Researcher: How does a nanobody grip a surface that mixes exposed strand backbone and aromatic rings with charges of both signs? That is the problem at this site on a YlxP-like protein from Clostridia.

The target sequence is: MNVGILKVEIYLGDTFSLKDKRSVVKSVIERLKGKLNLSVAEVERQDDLRFAVIGISCVSSSKTHADSQLESALNFLEEDGRFFVQNIEREVFSF

The starting nanobody is: QVQLVETGGGLVQPGGSLRLSCTASGFTVSYNAMNWVRQAPGKGLEWLSSIAPRSGKALYADSVKGRFTISRDNAKNTLYLQMNSLQPDDTAVYFCAKLFPVGDPELIEYWGQGTQVTVSS

In silico complex, binder last:
């Protein structure tokens, strides 16, 4: 069993309201879940309107497939344009 | 151990150009947001620019937008700042940083020693 994990920190800027942050983050999470069939949550900095930390995981019988799913998630996040991806931590490992 | 070394500073006339380099060891620059910040004499730190991990998307402070260009060479594990149209108020010590998060220099975890840039007639 192979597990892919990804933790991404995004910078939303100083002009965002907390309402606007929550809307963007909810949109990102729902799209990652729906379009890519990933497990996704906001995992850190929930009370900081300038930043969000999104946790992502997947499971596969193939290490290559797990890595490809994380790659798709990163492409999705980097193409969004509403925020700046500033930190990426990723790993694929066997259980 | 993490180390950042800035080079390329010096004395330049107003309107001149410099290219700063920052060589990293102990981590991979393309996996991290990398930043340029500066500190003018008697002033606090000023964030200038960031480059995103992987994608290489760049952000700039309004004070340097259009004049400064951040880039990196992943093969050399090196960050660059091309500075054009330099003015006396650009005089500062320039630092590269493994910043987390962007736009908040108080949260910088790893810094270089800095390189002095002096813009004077």
């Amino acid at each position: 069993m192979n597990v892919g994990i990804l933790k991404v920190e995004i910078y939303l800027g100083d002009t965002f309201s907390l309402k606007d942050k929550r809307s963007v983050v909810k949109s990102v999470i729902e799209r990652l879940k729906g379009k890519l069939n990933l497990s996704v949550a906001e995992v850190e900095r929930q009370d900081d309107l300038r930043f969000a930390v999104i946790g992502i995981s997947c499971v596969s019988s193939s290490k290559t497939h797990a890595d490809s799913q994380l790659e798709s998630a990163l492409n999705f996040l980097e193409e969004d344009g509403r925020f700046f991806v500033q930190n990426i931590e990723r790993e694929v490992f066997s259980f | 151990q993490v180390q950042l070394v800035e080079t390329g500073g010096g004395l330049v006339q107003p309107g001149g150009s410099l290219r700063l380099s920052c060589t990293a060891s102990g981590f991979t620059v393309s996996y991290n947001a990398m930043n340029w910040v500066r500190q003018a004499p008697g002033k606090g730190l000023e964030w200038l620019s960031s480059i995103a991990p992987r994608s290489g998307k760049a952000l700039y402070a309004d004070s340097v937008k259009g004049r400064f260009t951040i880039s990196r060479d992943n093969a050399k594990n090196t960050l660059y700042l091309q500075m054009n149209s330099l003015q006396p108020d650009d005089t500062a010590v320039y630092f590269c940083a493994k910043l987390f998060p962007v736009g908040d220099p108080e949260l910088i975890e790893y810094w270089g020693q800095g390189t002095q840039v002096t813009v004077s007639s």

Modeller: It has to match hydrogen bonding, shape and charge together. All structures and outcomes here are computed predictions, untested by experiment. Numbering runs sequentially along each chain and follows no antibody scheme.

Researcher: The binder's Ala33, in CDR1, rests against target Gln86, and their backbones share a hydrogen bond. Could A33H boost affinity?

Modeller: No, predicted binding falls sharply, so the starting design remains the incumbent, our best so far. The mutant has no reliable bound arrangement to inspect, but a histidine ring may be too bulky where the backbones meet.

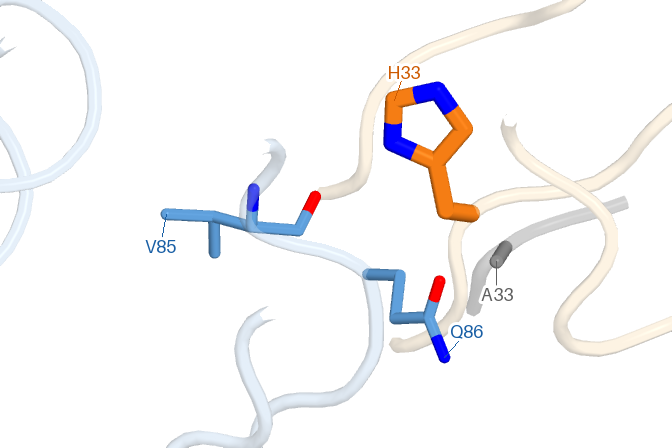
A33H near target Val85 and Gln86, with the old side chain gray, the new one orange and target residues blue. Throughout, dashed lines are the polar contacts of just the one model drawn; the text follows the consensus of the predictions, so the two can differ.

Researcher: Pro101 in the binder's CDR3 lies against target Phe51. Should I expect P101D to boost binding?

Modeller: Yes, a large boost is predicted, and this mutant becomes the incumbent. Asp101 keeps the Phe51 contact and adds a salt bridge to target Arg45 and a hydrogen bond to Gln86, which probably outweigh the like charge of nearby target Glu9. Elsewhere, binder Lys57 bonds to the backbone of target Phe83, and binder Leu59 meets target Tyr11.

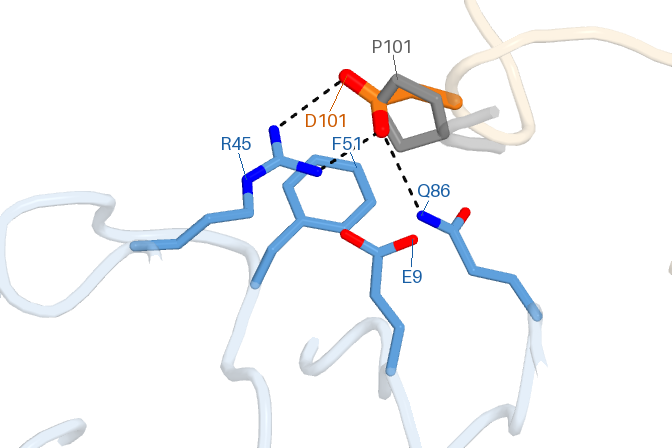
P101D with target Glu9, Arg45, Phe51 and Gln86.

Researcher: D101G+E106D replaces that aspartate along with binder Glu106, which has no lasting target contact. True or false: predicted affinity rises.

Modeller: False; predicted affinity drops steeply. Gly101 only grazes target Phe51 and Gln86, the salt bridge disappears, and binder Ser50, Lys57 and Leu59 lose contacts. Removing Asp101 is the likelier cause, though E106D could contribute.

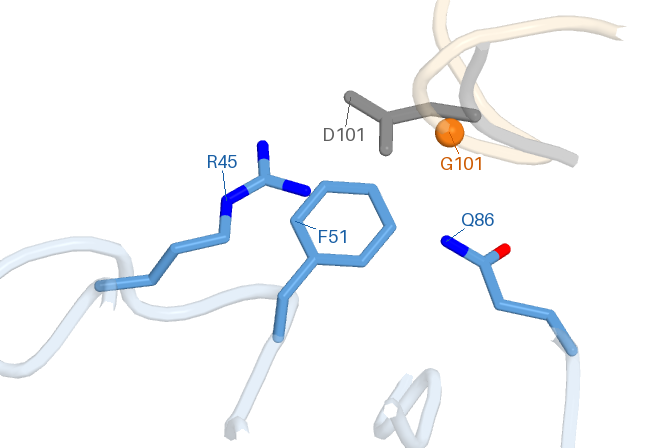
D101G with target Arg45, Phe51 and Gln86.

Researcher: The incumbent's Phe100 just brushes target Glu9 and Gln86. Could F100K strengthen binding?

Modeller: No, modelled binding stays about level, so Phe100 stays. Lys100 sits near the like charge of target Arg45, while binder Tyr31 gains a backbone hydrogen bond with target Ile88. These effects may cancel, or both may be small.

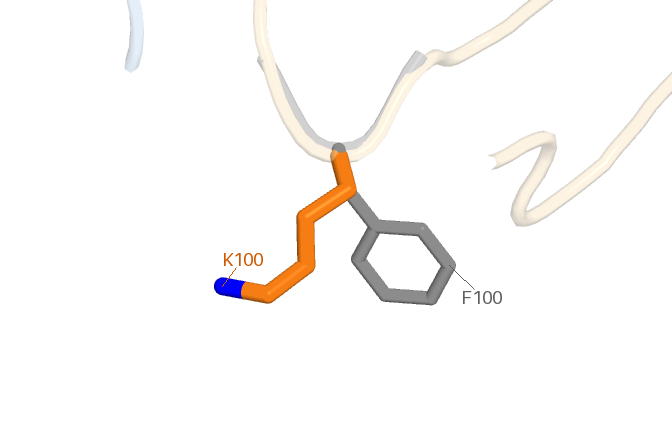
F100K, with no target residue close enough to draw.

Researcher: In CDR2, binder Ala52 touches target Phe84. Binder Arg54 forms salt bridges with target Glu71 and Glu78, hydrogen bonds to Asn75 and lies against Leu74 and Ile88, near the like charge of Arg90. Should I expect A52L+R54Q to help?

Modeller: No, expect a large decline. No dependable complex emerges. Glutamine cannot form those salt bridges, and leucine may crowd Phe84, but their effects cannot be separated.

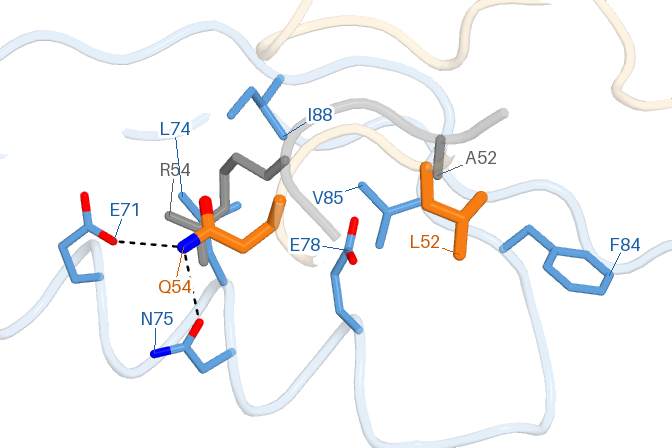
A52L+R54Q with target residues including Glu71, Asn75, Glu78 and Phe84.

Researcher: Binder Ser55 leans on target Glu78, and binder Asp101 holds target Arg45, Phe51 and Gln86. True or false: S55H+D101S would raise predicted affinity.

Modeller: False; computed affinity goes far down. His55 adds a hydrogen bond to Glu78, but Ser101 keeps only the Phe51 contact. The new bond apparently cannot repay the loss of the aspartate's polar contacts, and histidine may carry its own cost.

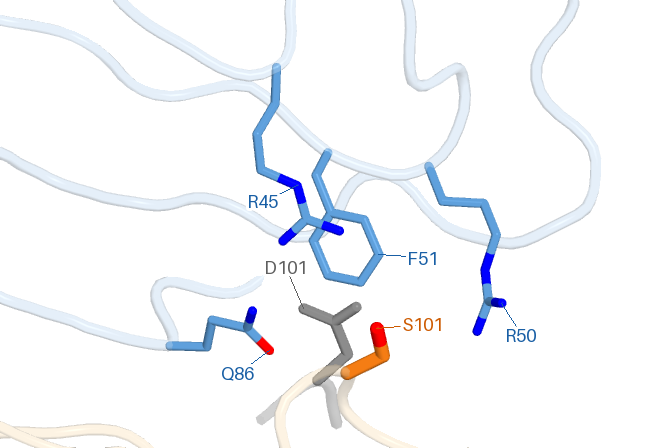
D101S with target Arg45, Arg50, Phe51 and Gln86.

Researcher: Binder Ile51 makes only glancing contact with target Phe84. Could I51T improve binding?

Modeller: No, predicted binding is much the same, and the incumbent stands. Thr51 is just as peripheral, which probably explains the tolerance. Binder Tyr31 gains packing and a backbone bond with target Ile88, without evident benefit.

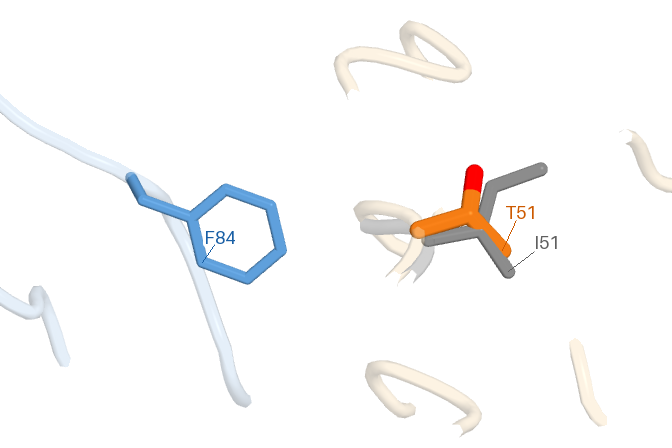
I51T with target Phe84.

Researcher: R54N+D101Y replaces the binder residues that form salt bridges with target Glu71, Glu78 and Arg45. Should I expect a boost?

Modeller: No, expect much weaker binding. Asn54 hydrogen bonds with target Glu71 and Glu78 and touches Leu74. Tyr101 lies against target Tyr11, Phe51 and Arg50, also bonding to that arginine. CDR1 gains hydrogen bonds, while binder Ser50, Lys57 and Leu59 lose contacts. The neutral contacts seem a poor exchange for the salt bridges, though neither replacement can be blamed alone.

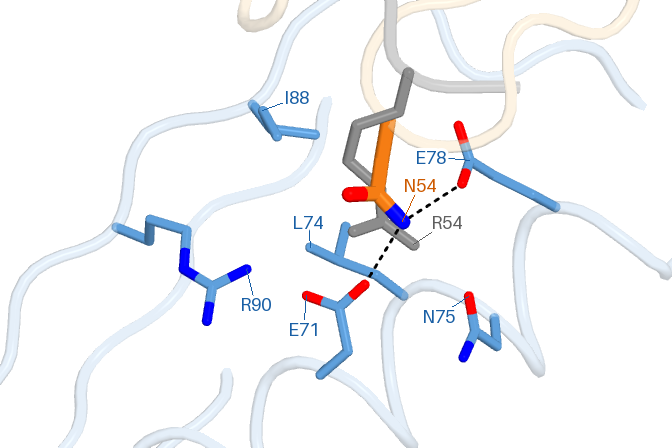
R54N with target Glu71, Leu74, Asn75, Glu78, Ile88 and Arg90.

Researcher: Binder Ala52 and Ser55 sit against target Phe84 and Glu78, respectively. True or false: A52Y+S55Y would boost modelled affinity.

Modeller: False; the prediction is far poorer, and the binder cannot be placed with confidence. Plausibly, one or both rings are too large for spaces that suit small side chains.

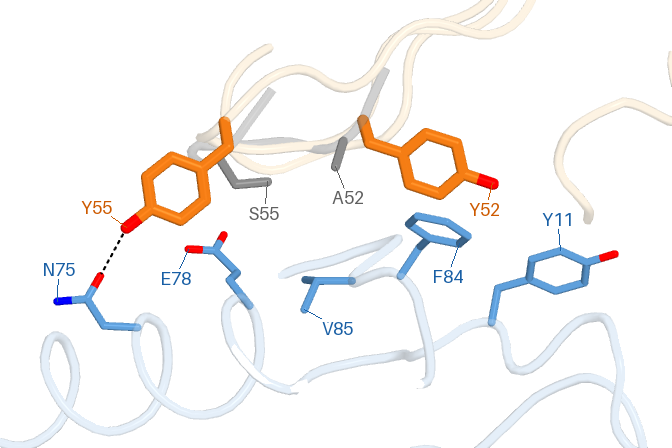
A52Y+S55Y with target Tyr11, Asn75, Glu78, Phe84 and Val85.

Researcher: Gly103 in the binder's CDR3 has no persistent target contact. Could G103P boost affinity?

Modeller: Yes, predicted binding improves, and G103P joins P101D in the incumbent. Pro103 settles against target Tyr11, and binder Lys57 shifts its hydrogen bond from the backbone of target Phe83 to that of Glu78. Proline probably offers the aromatic ring a nonpolar surface and may also stiffen the loop.

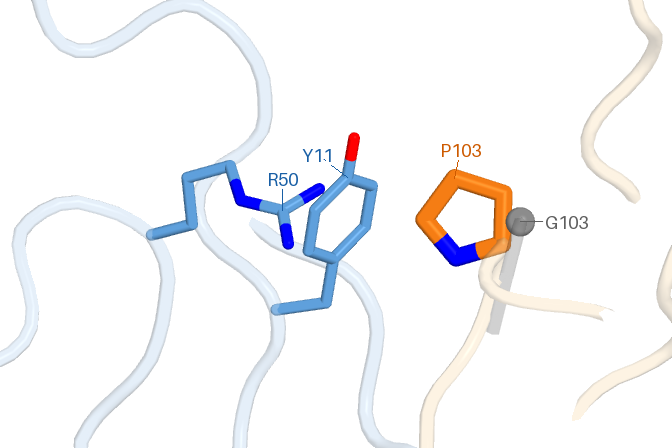
G103P with target Tyr11 and Arg50.

Researcher: Binder Phe100 now skims target Gln86, while binder Val102 touches target Phe84 and makes a backbone hydrogen bond to Gln86. Should I expect F100E+V102K to boost binding?

Modeller: No, expect a steep decline. Glu100 hardly reaches Gln86, Lys102 only brushes it and target Phe51, and binder Asp101 loses its bond to Gln86. Exchanging compact valine for a long, charged chain may unseat the loop, although Glu100 could share responsibility.

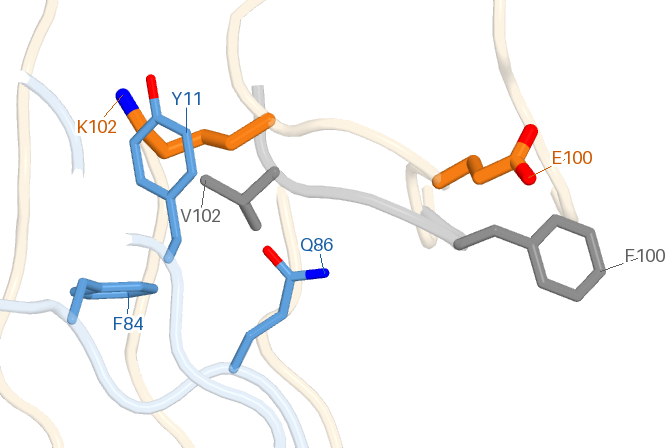
F100E+V102K with target Tyr11, Phe84 and Gln86.

Researcher: D101E lengthens the binder's acidic side chain that contacts target Arg45, Phe51 and Gln86. True or false: predicted affinity goes up.

Modeller: False; predicted affinity goes down. Glu101 retains the salt bridge and the Phe51 contact but loses the hydrogen bond to Gln86. Charge alone seems insufficient, with the shorter aspartate better placed to serve both polar partners.

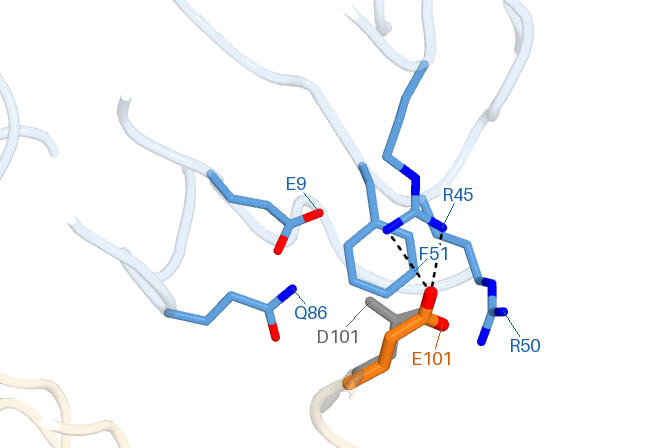
D101E with target Glu9, Arg45, Arg50, Phe51 and Gln86.

Researcher: With Pro103 in the binder, Phe100 has just its faint contact with target Gln86. Could F100K help in this setting?

Modeller: No, computed binding again stays about level, and the incumbent is unchanged. Lys100 makes the same faint contact, suggesting that this side chain contributes little to the interface.

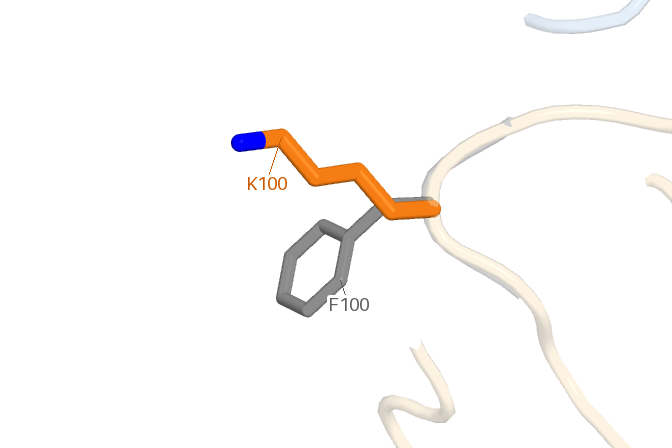
F100K, with no target residue near enough to be shown.

Researcher: Binder Ser50 touches target Phe84, and binder Arg54 bridges Glu71 and Glu78 on the target's helix. Should I expect S50L+R54K to strengthen binding?

Modeller: No, expect a large loss. Without a trustworthy bound structure, the reason is uncertain. Lysine keeps the charge but lacks arginine's broad hydrogen bonding group, and leucine may not fit beside Phe84. Either could be responsible.

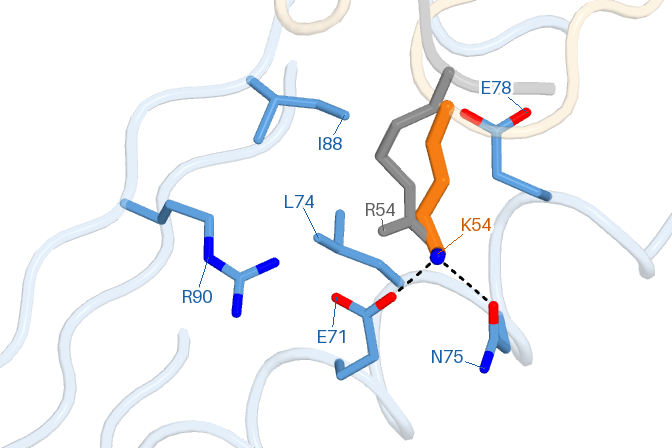
R54K with target Glu71, Leu74, Asn75, Glu78, Ile88 and Arg90.

Researcher: Binder Val29 has no stable target contact, and binder Lys57 bonds to the backbone of target Glu78. True or false: V29F+K57M would boost predicted affinity.

Modeller: True, predicted affinity goes up, and both replacements enter the incumbent. Met57 trades the hydrogen bond for packing against target Phe83 and Phe84, whose rings suit a flexible, nonpolar chain. Phe29 makes no regular contact, but nearby binder Tyr31 gains a backbone bond with target Ile88 and lies against Ile88 and Arg90. Binder Pro53 loses contact with target Gln86. Methionine offers the more direct explanation, yet Phe29 might help shape CDR1, so neither gets sole credit.

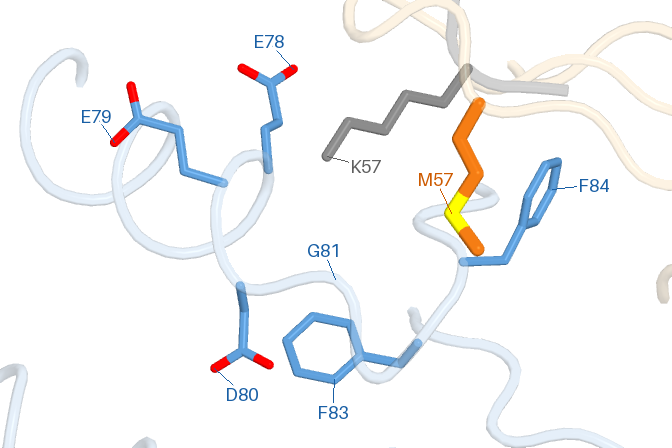
K57M with target residues including Glu78, Gly81, Phe83 and Phe84.

Researcher: In this incumbent, Phe100 lightly touches target Glu9 and Gln86. Could F100W boost binding?

Modeller: No, modelled binding is about the same, so phenylalanine is kept. Trp100 touches the same residues just as lightly, and its larger ring apparently finds nothing more to grip.

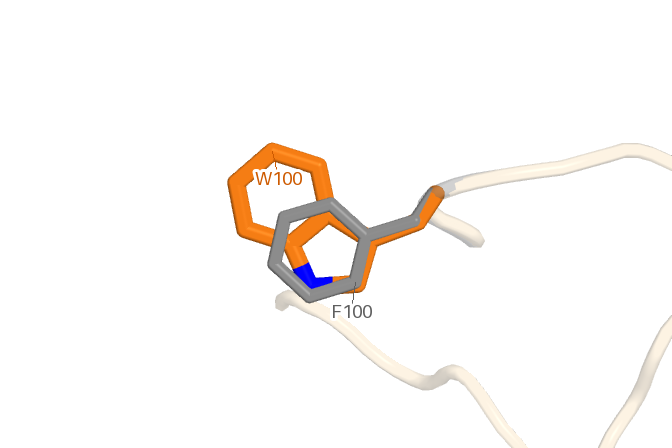
F100W, with no target residue within drawing range.

Researcher: Which design is best overall?

Modeller: The one carrying V29F+K57M+P101D+G103P. It is predicted to bind far better than the starting design, and its interface is modelled with confidence.

Its sequence is: QVQLVETGGGLVQPGGSLRLSCTASGFTFSYNAMNWVRQAPGKGLEWLSSIAPRSGMALYADSVKGRFTISRDNAKNTLYLQMNSLQPDDTAVYFCAKLFDVPDPELIEYWGQGTQVTVSS

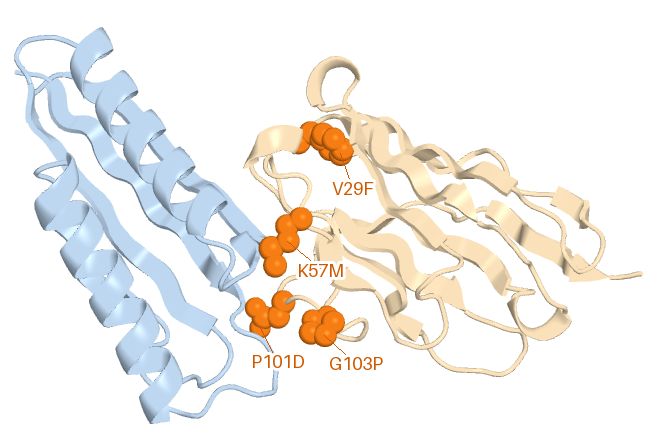
The whole final complex, with the target pale blue, the binder pale orange and side chains that differ from the start as orange spheres.

Researcher: What does this target want from a binder?

Modeller: The predictions favor backbone pairing with the target's strand, supported by two charged anchors. Binder Tyr31 and Ala33 pair with target Ile88 and Gln86. Arginine at binder position 54 spans target Glu71 and Glu78, while aspartate at 101 reaches both target Arg45 and Gln86. Single replacements support the aspartate, whereas the case for arginine rests on its contacts and on paired replacements.

Around the target's aromatic Tyr11, Phe83 and Phe84, they favor nonpolar packing from binder Met57, Leu59, Val102 and Pro103. Small side chains appear to suit binder positions 33, 50, 52 and 55, although only position 33 is varied alone. Binder positions 51 and 100 tolerate the single replacements examined, with no predicted gain.

The predictions argue against adding bulk at those small positions, neutralizing or resizing either anchor, and probably putting a charge at binder position 102.